Researcher: How can a small protein grip a surface made mostly of loops, where backbone groups need polar partners and hydrophobic side chains need cover? Here the target is a cyanobacterial (2Fe-2S)-binding protein, and the binder has 63 residues.

Target: MTFQHPSSSPSPSSPSSHPPISPSISLHFPNTDYPAIAVDPHQPLYANLTLHNSPILFGCRTGICGTCLVAATGDMLSADADEQEVLDILAPHCPTVRLACQIHAIGDLTLTPLQQNPS

Starting binder: SNMTFKEVLIVYKNMFPEIYEFMKENYGLDAEEIPDDSEEFDDENAEMMRKILREYRDWRKRR

Folding the sequences together gives this model.
Amino acid sequence: MTFQHPSSSPSPSSPSSHPPISPSISLHFPNTDYPAIAVDPHQPLYANLTLHNSPILFGCRTGICGTCLVAATGDMLSADADEQEVLDILAPHCPTVRLACQIHAIGDLTLTPLQQNPS
Amino acid sequence: SNMTFKEVLIVYKNMFPEIYEFMKENYGLDAEEIPDDSEEFDDENAEMMRKILREYRDWRKRR
Repeated sequence: MTFQHPSSSPSPSSPSSHPPISPSISLHFPNTDYPAIAVDPHQPLYANLTLHNSPILFGCRTGICGTCLVAATGDMLSADADEQEVLDILAPHCPTVRLACQIHAIGDLTLTPLQQNPS
Repeated sequence: SNMTFKEVLIVYKNMFPEIYEFMKENYGLDAEEIPDDSEEFDDENAEMMRKILREYRDWRKRR
């Protein structure tokens, strides 16, 4: 049993005025010569960071080698269990430490590399 | 931009010397014996290293 009670037929919808735009966030690198940079938070940090624009070394990108260890503050998801396990082994005394290749940023971040290359 | 396996071991030797010595003594992973043109550090190497880190953690707890 089906019935329809239309008072008026709906017209095609209005045009959309909202393109899909991802908001950017700012990454800050205090005590370095690297200025702050705006990045897309929906991509991993190494998608936009290079040796030219950041002091962070993204060696293995698998969360194991420690080259991307940073002291990190700001708005980010907590480390998952696998990352936390590595952090507990590599950096047991550092409560703000993260593996930068594993960070999921939500808002602006301040990142300080724990490993620095001599220049 | 990707590191070789030797370069990863050098990072451990410099930053995590106790873990490096465990790896050298128990797995023969001696950075000085690996050629400079060693293979690129890949996902298989990373999985092996995770297992070694867990064994180091367990060994450290038993001491």

Modeller: Every structure and binding outcome here is computed, not measured. Changed residues are always the binder's, and the partners they touch are the target's. Each round is compared with the parent sequence, the best design so far.

Researcher: Take Asn2→Leu and Phe16→Met. Asn2 grazes Gly59 and Arg61, while Phe16 rests on Leu69 and Leu90.

Modeller: The variant ranks lower. Leu2 stays peripheral, and Met16 keeps only Leu90. A ring may span the two leucines better than a flexible chain.

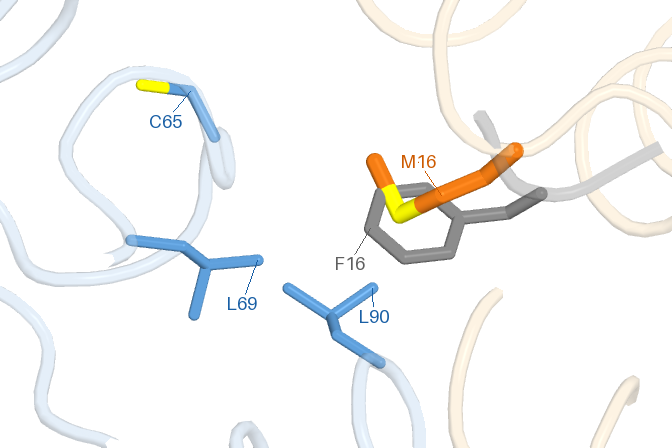
Phe16→Met near Leu69 and Leu90, with the old side chain gray, the new one orange and target residues blue. Each close-up shows one of several predicted models, with close polar atoms joined by dashes; the text counts only contacts that most of the models share.

Researcher: What about Asp43→Glu, Ala46→Glu and Met49→Phe, in helix 3? Asp43 skims Thr62, Ala46 packs against it, and Met49 meets Ile64.

Modeller: This is a better predicted binder and becomes the parent sequence. Glu46 hydrogen-bonds to Thr62 and reaches Ile64, while Glu43 has no steady partner and Phe49 only brushes Ile64. The longer polar chain at 46 plausibly helps.

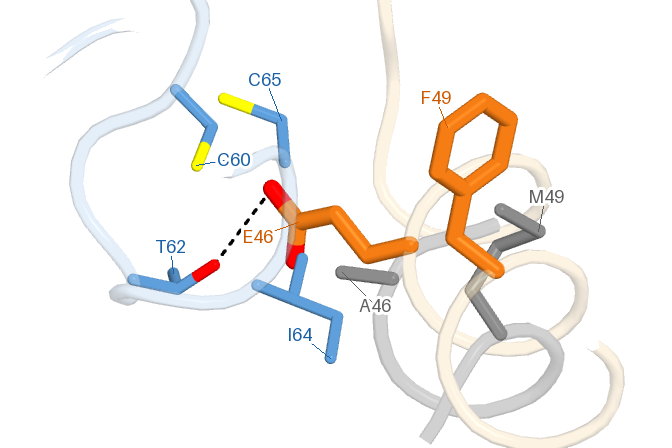
Ala46→Glu and Met49→Phe beside Thr62 and Ile64.

Researcher: Then Phe41→Tyr, Glu46→Ile and Phe49→Met? Phe41, in a loop, covers Cys60 and Cys65; the others have the contacts just described.

Modeller: It ranks lower. Tyr41 and Met49 settle on Ile64, and Ile46 touches Thr62 without a hydrogen bond. Losing that bond or the cysteine cover could be responsible.

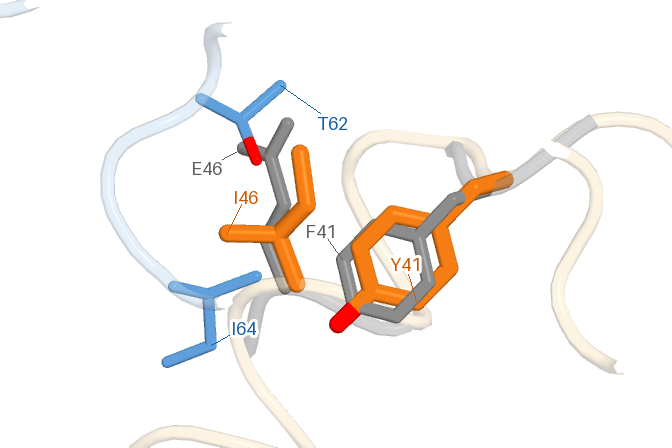
Phe41→Tyr and Glu46→Ile near Thr62 and Ile64, with the old binder laid onto the new pose.

Researcher: Consider Val11→Leu, Glu46→Asp, Arg57→Gln and Arg60→Ser. Val11 touches Thr67, and Glu46 bonds to Thr62. Arg57 forms a salt bridge with Glu85, and Arg60 bonds to the backbone of Asp88 and Ile89.

Modeller: Together they are predicted to destabilize the complex greatly. Leu11 and Asp46 keep the old contacts, but the salt bridge and backbone bonds vanish, pointing to the missing arginines.

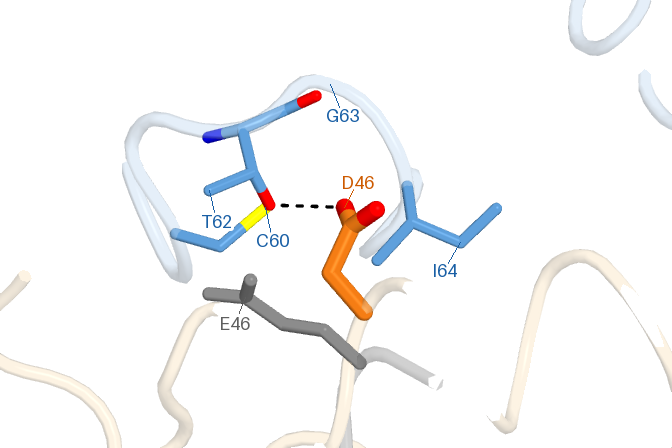
Glu46→Asp beside Thr62 and Ile64.

Researcher: And Tyr12→Phe, Arg50→Asn and Leu53→His? Tyr12 bonds to the Cys65 backbone and touches Leu90, Arg50 lies against Ile64, and Leu53 meets Ile89 and Leu90.

Modeller: That gives a much poorer predicted binder, with no reliable placement on the target. Polar histidine may suit the hydrophobic patch badly, though three changes share the result.

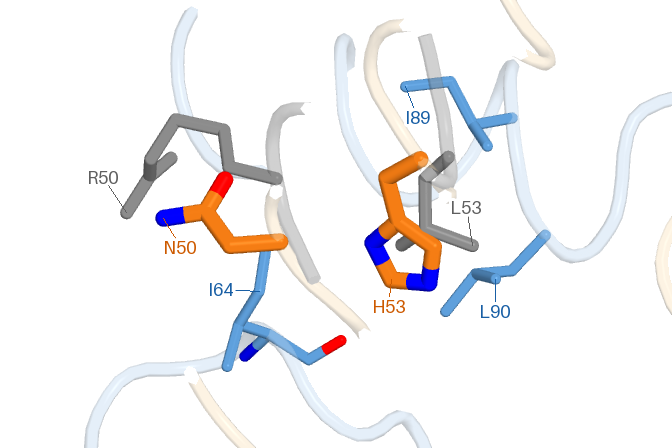
Leu53→His and Arg50→Asn near Ile64, Ile89 and Leu90.

Researcher: How do Tyr20→Ser and Asn45→His fare? Neither old residue steadily touches the target.

Modeller: The pair ranks higher and is carried forward. Neither new residue makes steady contact, but the binder's Asn2 now packs against Gly59, and its Met3 forms a backbone-to-backbone hydrogen bond there. Any effect seems indirect.

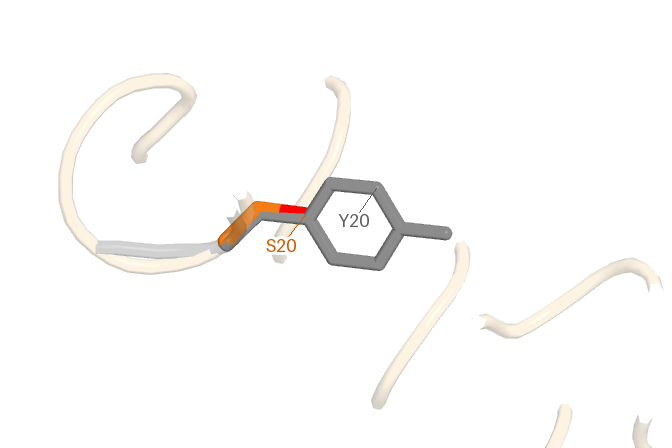
Tyr20→Ser, with no target residue close enough to draw.

Researcher: Next come Ile10→Glu, Tyr12→Gly, Glu25→Asp and Glu46→Arg. Ile10 and Glu25 lack steady partners, Tyr12 holds Cys65 and Leu90, and Glu46 holds Thr62 and Ile64.

Modeller: The set is predicted to stabilize the complex and becomes the parent sequence. Arg46 keeps both partners and adds a bond to the Thr62 backbone, while the binder's Asn2 gains one to the Cys60 backbone. The other three new residues make no steady contact, so Tyr12 is dispensable here. Arginine's reach may help, but it isn't tested alone.

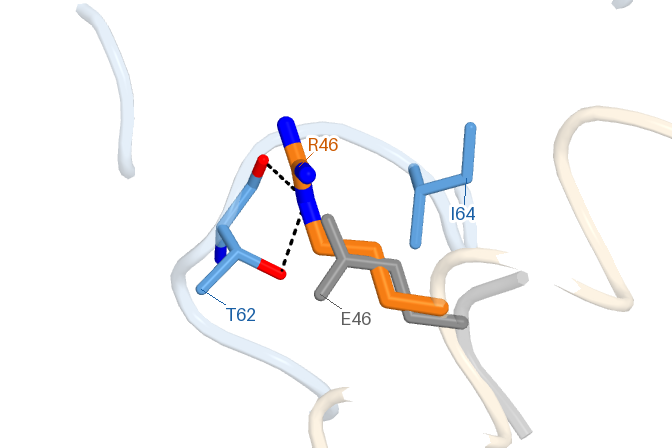
Glu46→Arg beside Thr62 and Ile64.

Researcher: What of Asn2→Pro, Pro35→Asp and Arg46→Ala? Asn2 and Arg46 make those new bonds, and Pro35 has no steady partner.

Modeller: The result is a poorer predicted binder. Pro2 and Asp35 make no steady contact, and Ala46 only grazes Thr62 and Ile64. Neither proline nor alanine has side-chain donors, which probably matters on this loop.

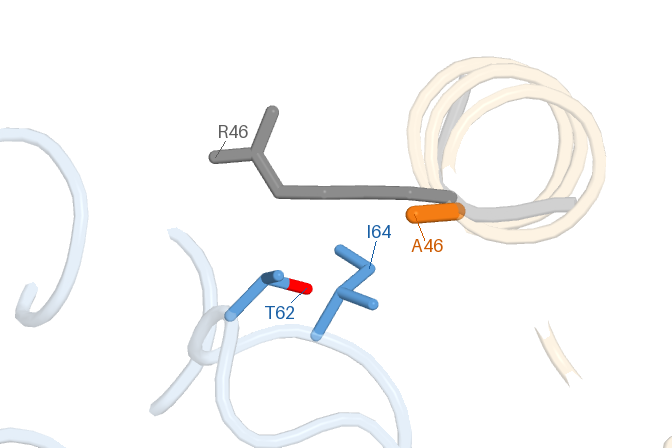
Arg46→Ala beside Thr62 and Ile64.

Researcher: Suppose we take Arg46→Glu, Arg50→Ile and Arg57→Tyr. Arg46 bonds to Thr62, Arg50 now just brushes Ile64, and Arg57 pairs with Glu85.

Modeller: That ranks far lower, without a dependable pose. Glu46 served in earlier parents, so suspicion falls more on the other changes, or on removing three positive charges near an acidic helix.

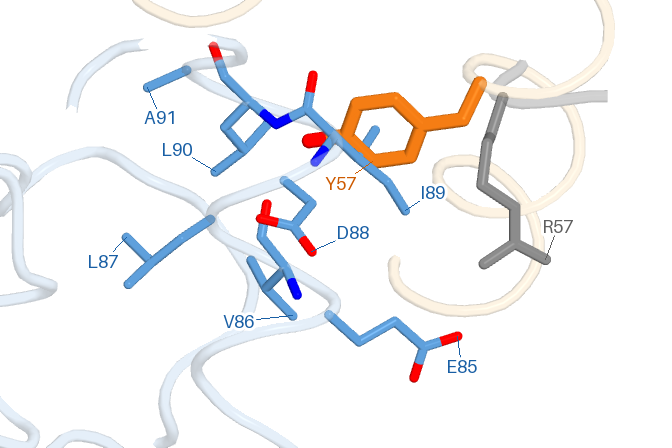
Arg57→Tyr near Glu85 and Ile89, with the variant laid onto the parent's pose.

Researcher: And Phe16→Asp, Arg46→Met, Leu53→Met and Arg57→Gln? Phe16 covers Gly66, Leu69 and Leu90, and Leu53 meets Ile64, Ile89 and Leu90. The arginines hold Thr62 and Glu85.

Modeller: Strong destabilization is predicted, and the binder's position is uncertain. Burying aspartate against leucines should be costly, and neither arginine's replacement carries a charge.

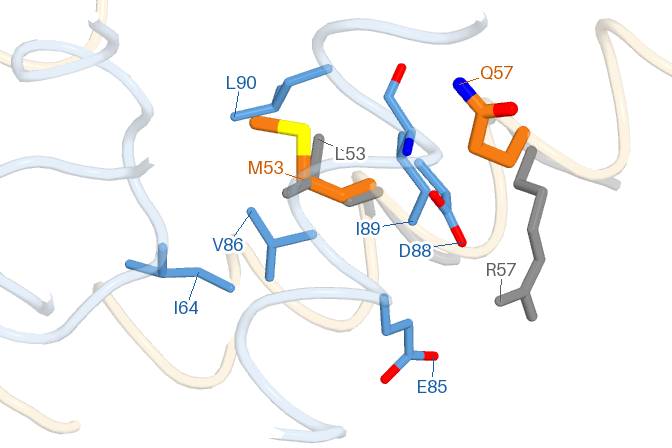
Leu53→Met and Arg57→Gln near Ile64, Glu85 and Ile89, with the variant laid onto the parent's pose.

Researcher: At the N-terminus, what about Ser1→Asp and Asn2→Gln? Ser1's backbone bonds to Arg61, while Asn2 packs against Gly59 and Cys60 and bonds to the latter's backbone.

Modeller: This is a far poorer predicted binder. Asp1 keeps its bond, but Gln2 only skims Cys60 and Arg61. One extra methylene may put the amide out of register.

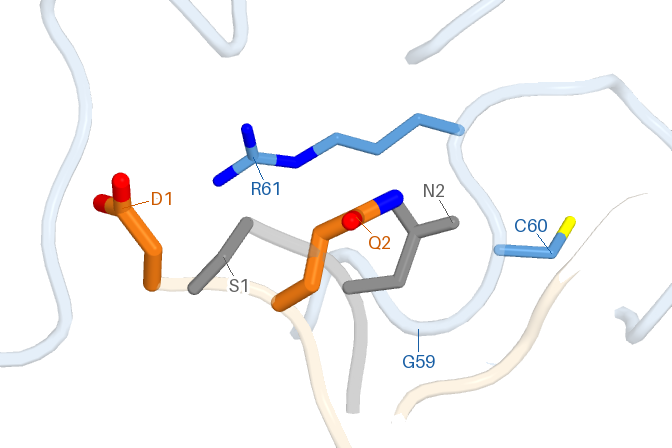
Ser1→Asp and Asn2→Gln beside Gly59, Cys60 and Arg61.

Researcher: Now Asn14→Tyr, Pro17→Ile, Arg46→Leu and Arg50→Phe. Asn14 grazes Gln116 and Pro118, Pro17 has no steady partner, Arg46 bonds to Thr62, and Arg50 brushes Ile64.

Modeller: The variant ranks much lower and cannot be placed with confidence. Leucine cannot supply arginine's hydrogen bonds, and the added rings may crowd the interface.

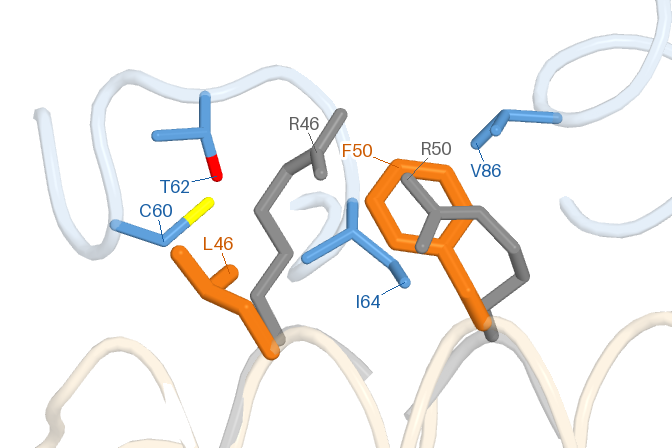
Arg46→Leu and Arg50→Phe near Thr62, Ile64 and Val86.

Researcher: How about Val11→Tyr, Leu53→Phe and Arg57→Tyr? Val11 sits against Leu57 and Thr67, Leu53 against Ile64, Ile89 and Leu90, and Arg57 pairs with Glu85.

Modeller: These are predicted to destabilize the complex severely, leaving no trustworthy pose. The rings may be too bulky, and tyrosine cannot make the salt bridge.

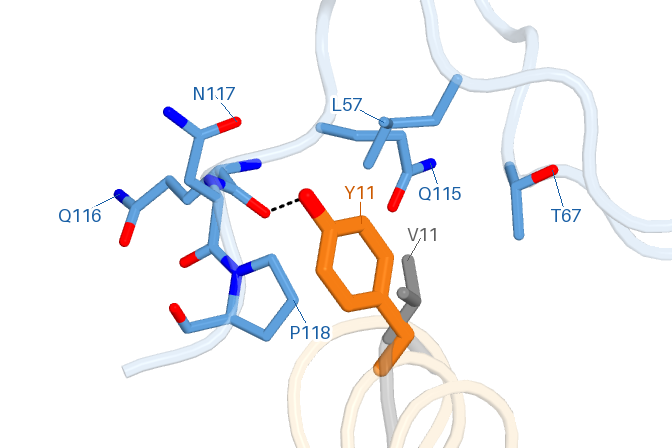
Val11→Tyr near the target's Leu57, Thr67 and Pro118.

Researcher: What happens with Asn2→Asp, Val11→Ile and Phe49→Val? Asn2 bonds to Cys60, Val11 touches Leu57 and Thr67, and Phe49 now covers Ile64 and Cys65.

Modeller: The design ranks lower. Asp2 only grazes Arg61, Ile11 makes slight contacts, and Val49 loses Cys65. The binder's Arg50 gains a salt bridge with Glu85, but its Ser1 and Met3 lose their backbone bonds. Aspartate lacks the amide donor that may secure this end.

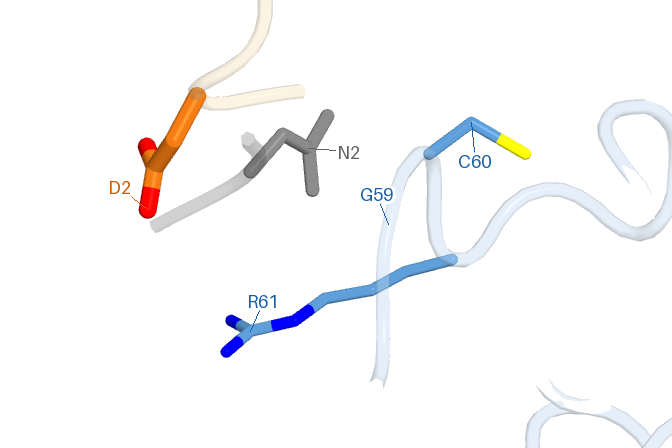
Asn2→Asp beside Gly59, Cys60 and Arg61.

Researcher: Then Met3→Arg and Phe16→Ile? Met3 lies along Phe58 and Gly59, and Phe16 covers Gly66, Leu69 and Leu90.

Modeller: A much poorer predicted binder results, with no settled pose. Charge may be unwelcome beside Phe58, and branched isoleucine may cover less than the ring.

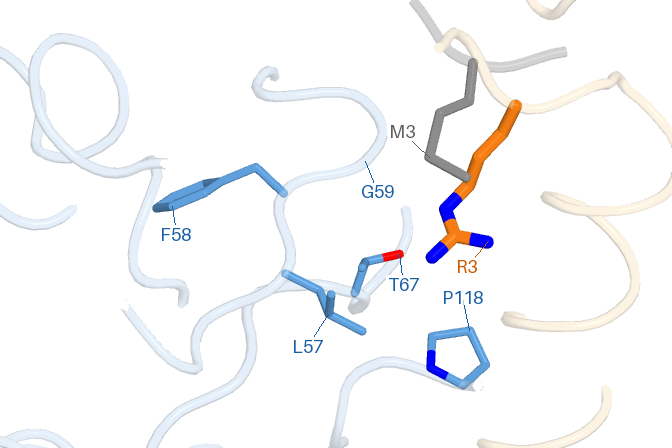
Met3→Arg near the target's Leu57, Phe58 and Gly59.

Researcher: Take Met3→Glu, Val8→Ile, Phe49→Tyr and Arg57→Met. Their current partners include Phe58 for Met3, Gly59 for Val8, Ile64 for Phe49 and Glu85 for Arg57.

Modeller: The combination ranks far lower, and its placement is unreliable. Again a charge replaces Met3 and Arg57's charge is removed, though the causes can't be separated.

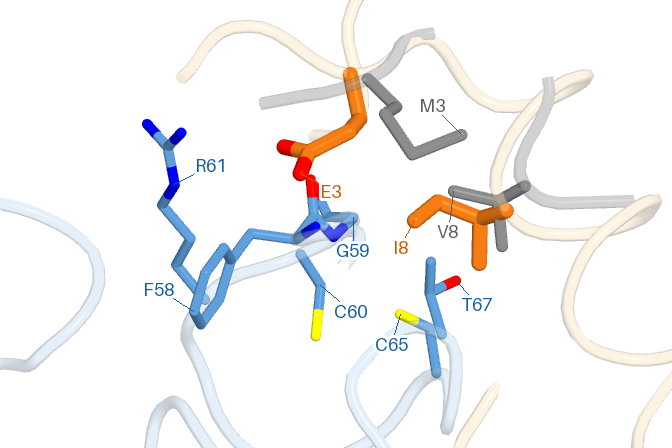
Met3→Glu and Val8→Ile near Phe58, Gly59 and Cys65, with the variant laid onto the parent's pose.

Researcher: And Phe41→Trp with Arg60→Leu? Phe41 touches Cys60, Ile64 and Cys65, while Arg60 bonds to the Ile89 backbone.

Modeller: The prediction is marked destabilization. Trp41 keeps the cysteines but loses Ile64, and Leu60 has no steady partner. The binder's Asn2 and Met3 also lose their bonds, perhaps because the larger ring disturbs their fit.

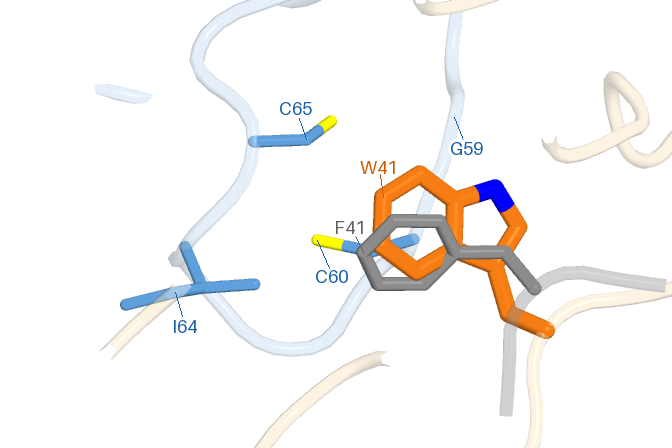
Phe41→Trp near the target's Cys60, Ile64 and Cys65.

Researcher: Consider Asn2→Gly, Glu10→Ile, Val11→Ile and Met15→Arg. Asn2 bonds to Cys60, Glu10 has no steady partner, Val11 touches Leu57 and Thr67, and Met15 touches Thr67.

Modeller: It ranks much lower. Arg15 bonds to the Thr67 backbone and reaches Gln115, but Ile11 keeps only Thr67, and Gly2 and Ile10 make no steady contact. The binder's Ser1 and Met3 lose their bonds, which probably outweighs the gain.

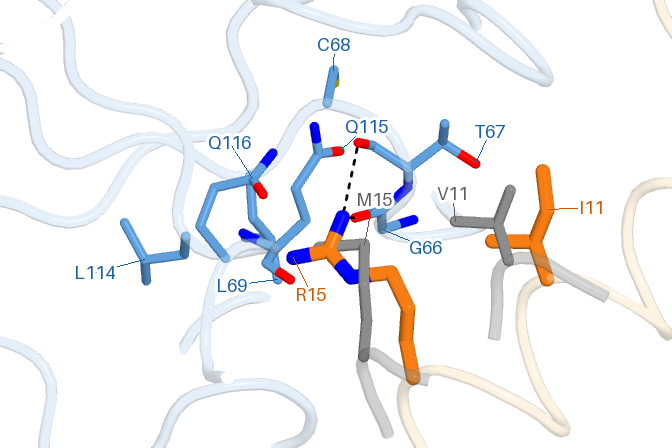
Met15→Arg and Val11→Ile near Thr67 and Gln115.

Researcher: What about Asn2→His, Asn14→Ser and Pro17→Ser? Asn2 holds Gly59 and Cys60, Asn14 skims Gln116 and Pro118, and Pro17 lacks a steady partner.

Modeller: This is a far poorer predicted binder. None of the new residues makes steady contact. The binder's Ser1 and Met3 again lose their bonds, suggesting that Asn2 helps position its neighbours.

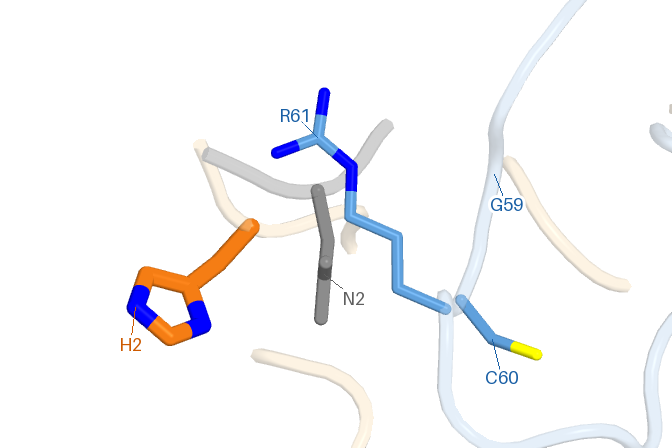
Asn2→His beside Gly59, Cys60 and Arg61.

Researcher: Which design comes out best, and what does this target want?

Modeller: The parent sequence from round seven ranks far higher than the start, with a confident predicted interface.

Final binder: SNMTFKEVLEVGKNMFPEISEFMKDNYGLDAEEIPDDSEEFDEEHREMFRKILREYRDWRKRR

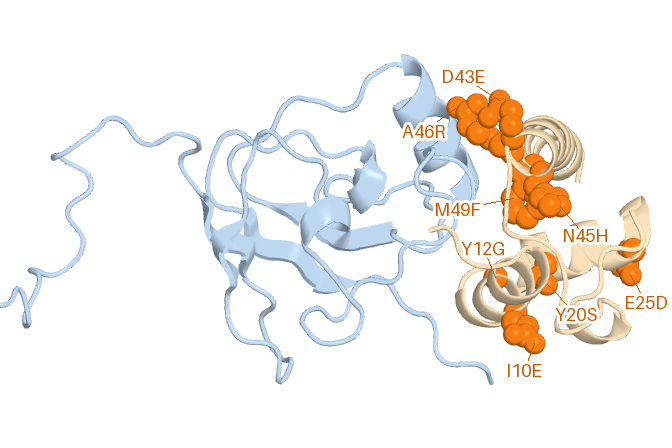
The final complex, with the target pale blue, the binder pale orange and side chains differing from the start as orange spheres.

Modeller: The predictions favor hydrogen bonds to the target's loop from Gly59 to Thr62. On the binder, that means backbone bonds from Ser1 and Met3, a short amide at position 2, and a long polar side chain at 46, arginine in the best design.

They also favor fitted hydrophobic cover: the binder's Met3 on Phe58, compact Val8 and Val11 near Cys65 and Thr67, Phe41 and Phe49 over Ile64 and Cys65, Phe16 on Leu69 and Leu90, and Leu53 and Tyr56 on Ile89. Along the target's acidic helix, the binder's Arg54 and Arg57 pair with Glu85, while its Arg60 bonds to the Ile89 backbone.

Lower-ranking designs tend to replace Asn2, strip away arginines, or put charge or extra bulk into hydrophobic positions. Those are the moves to avoid, although every round combines changes, so each position's role remains an inference.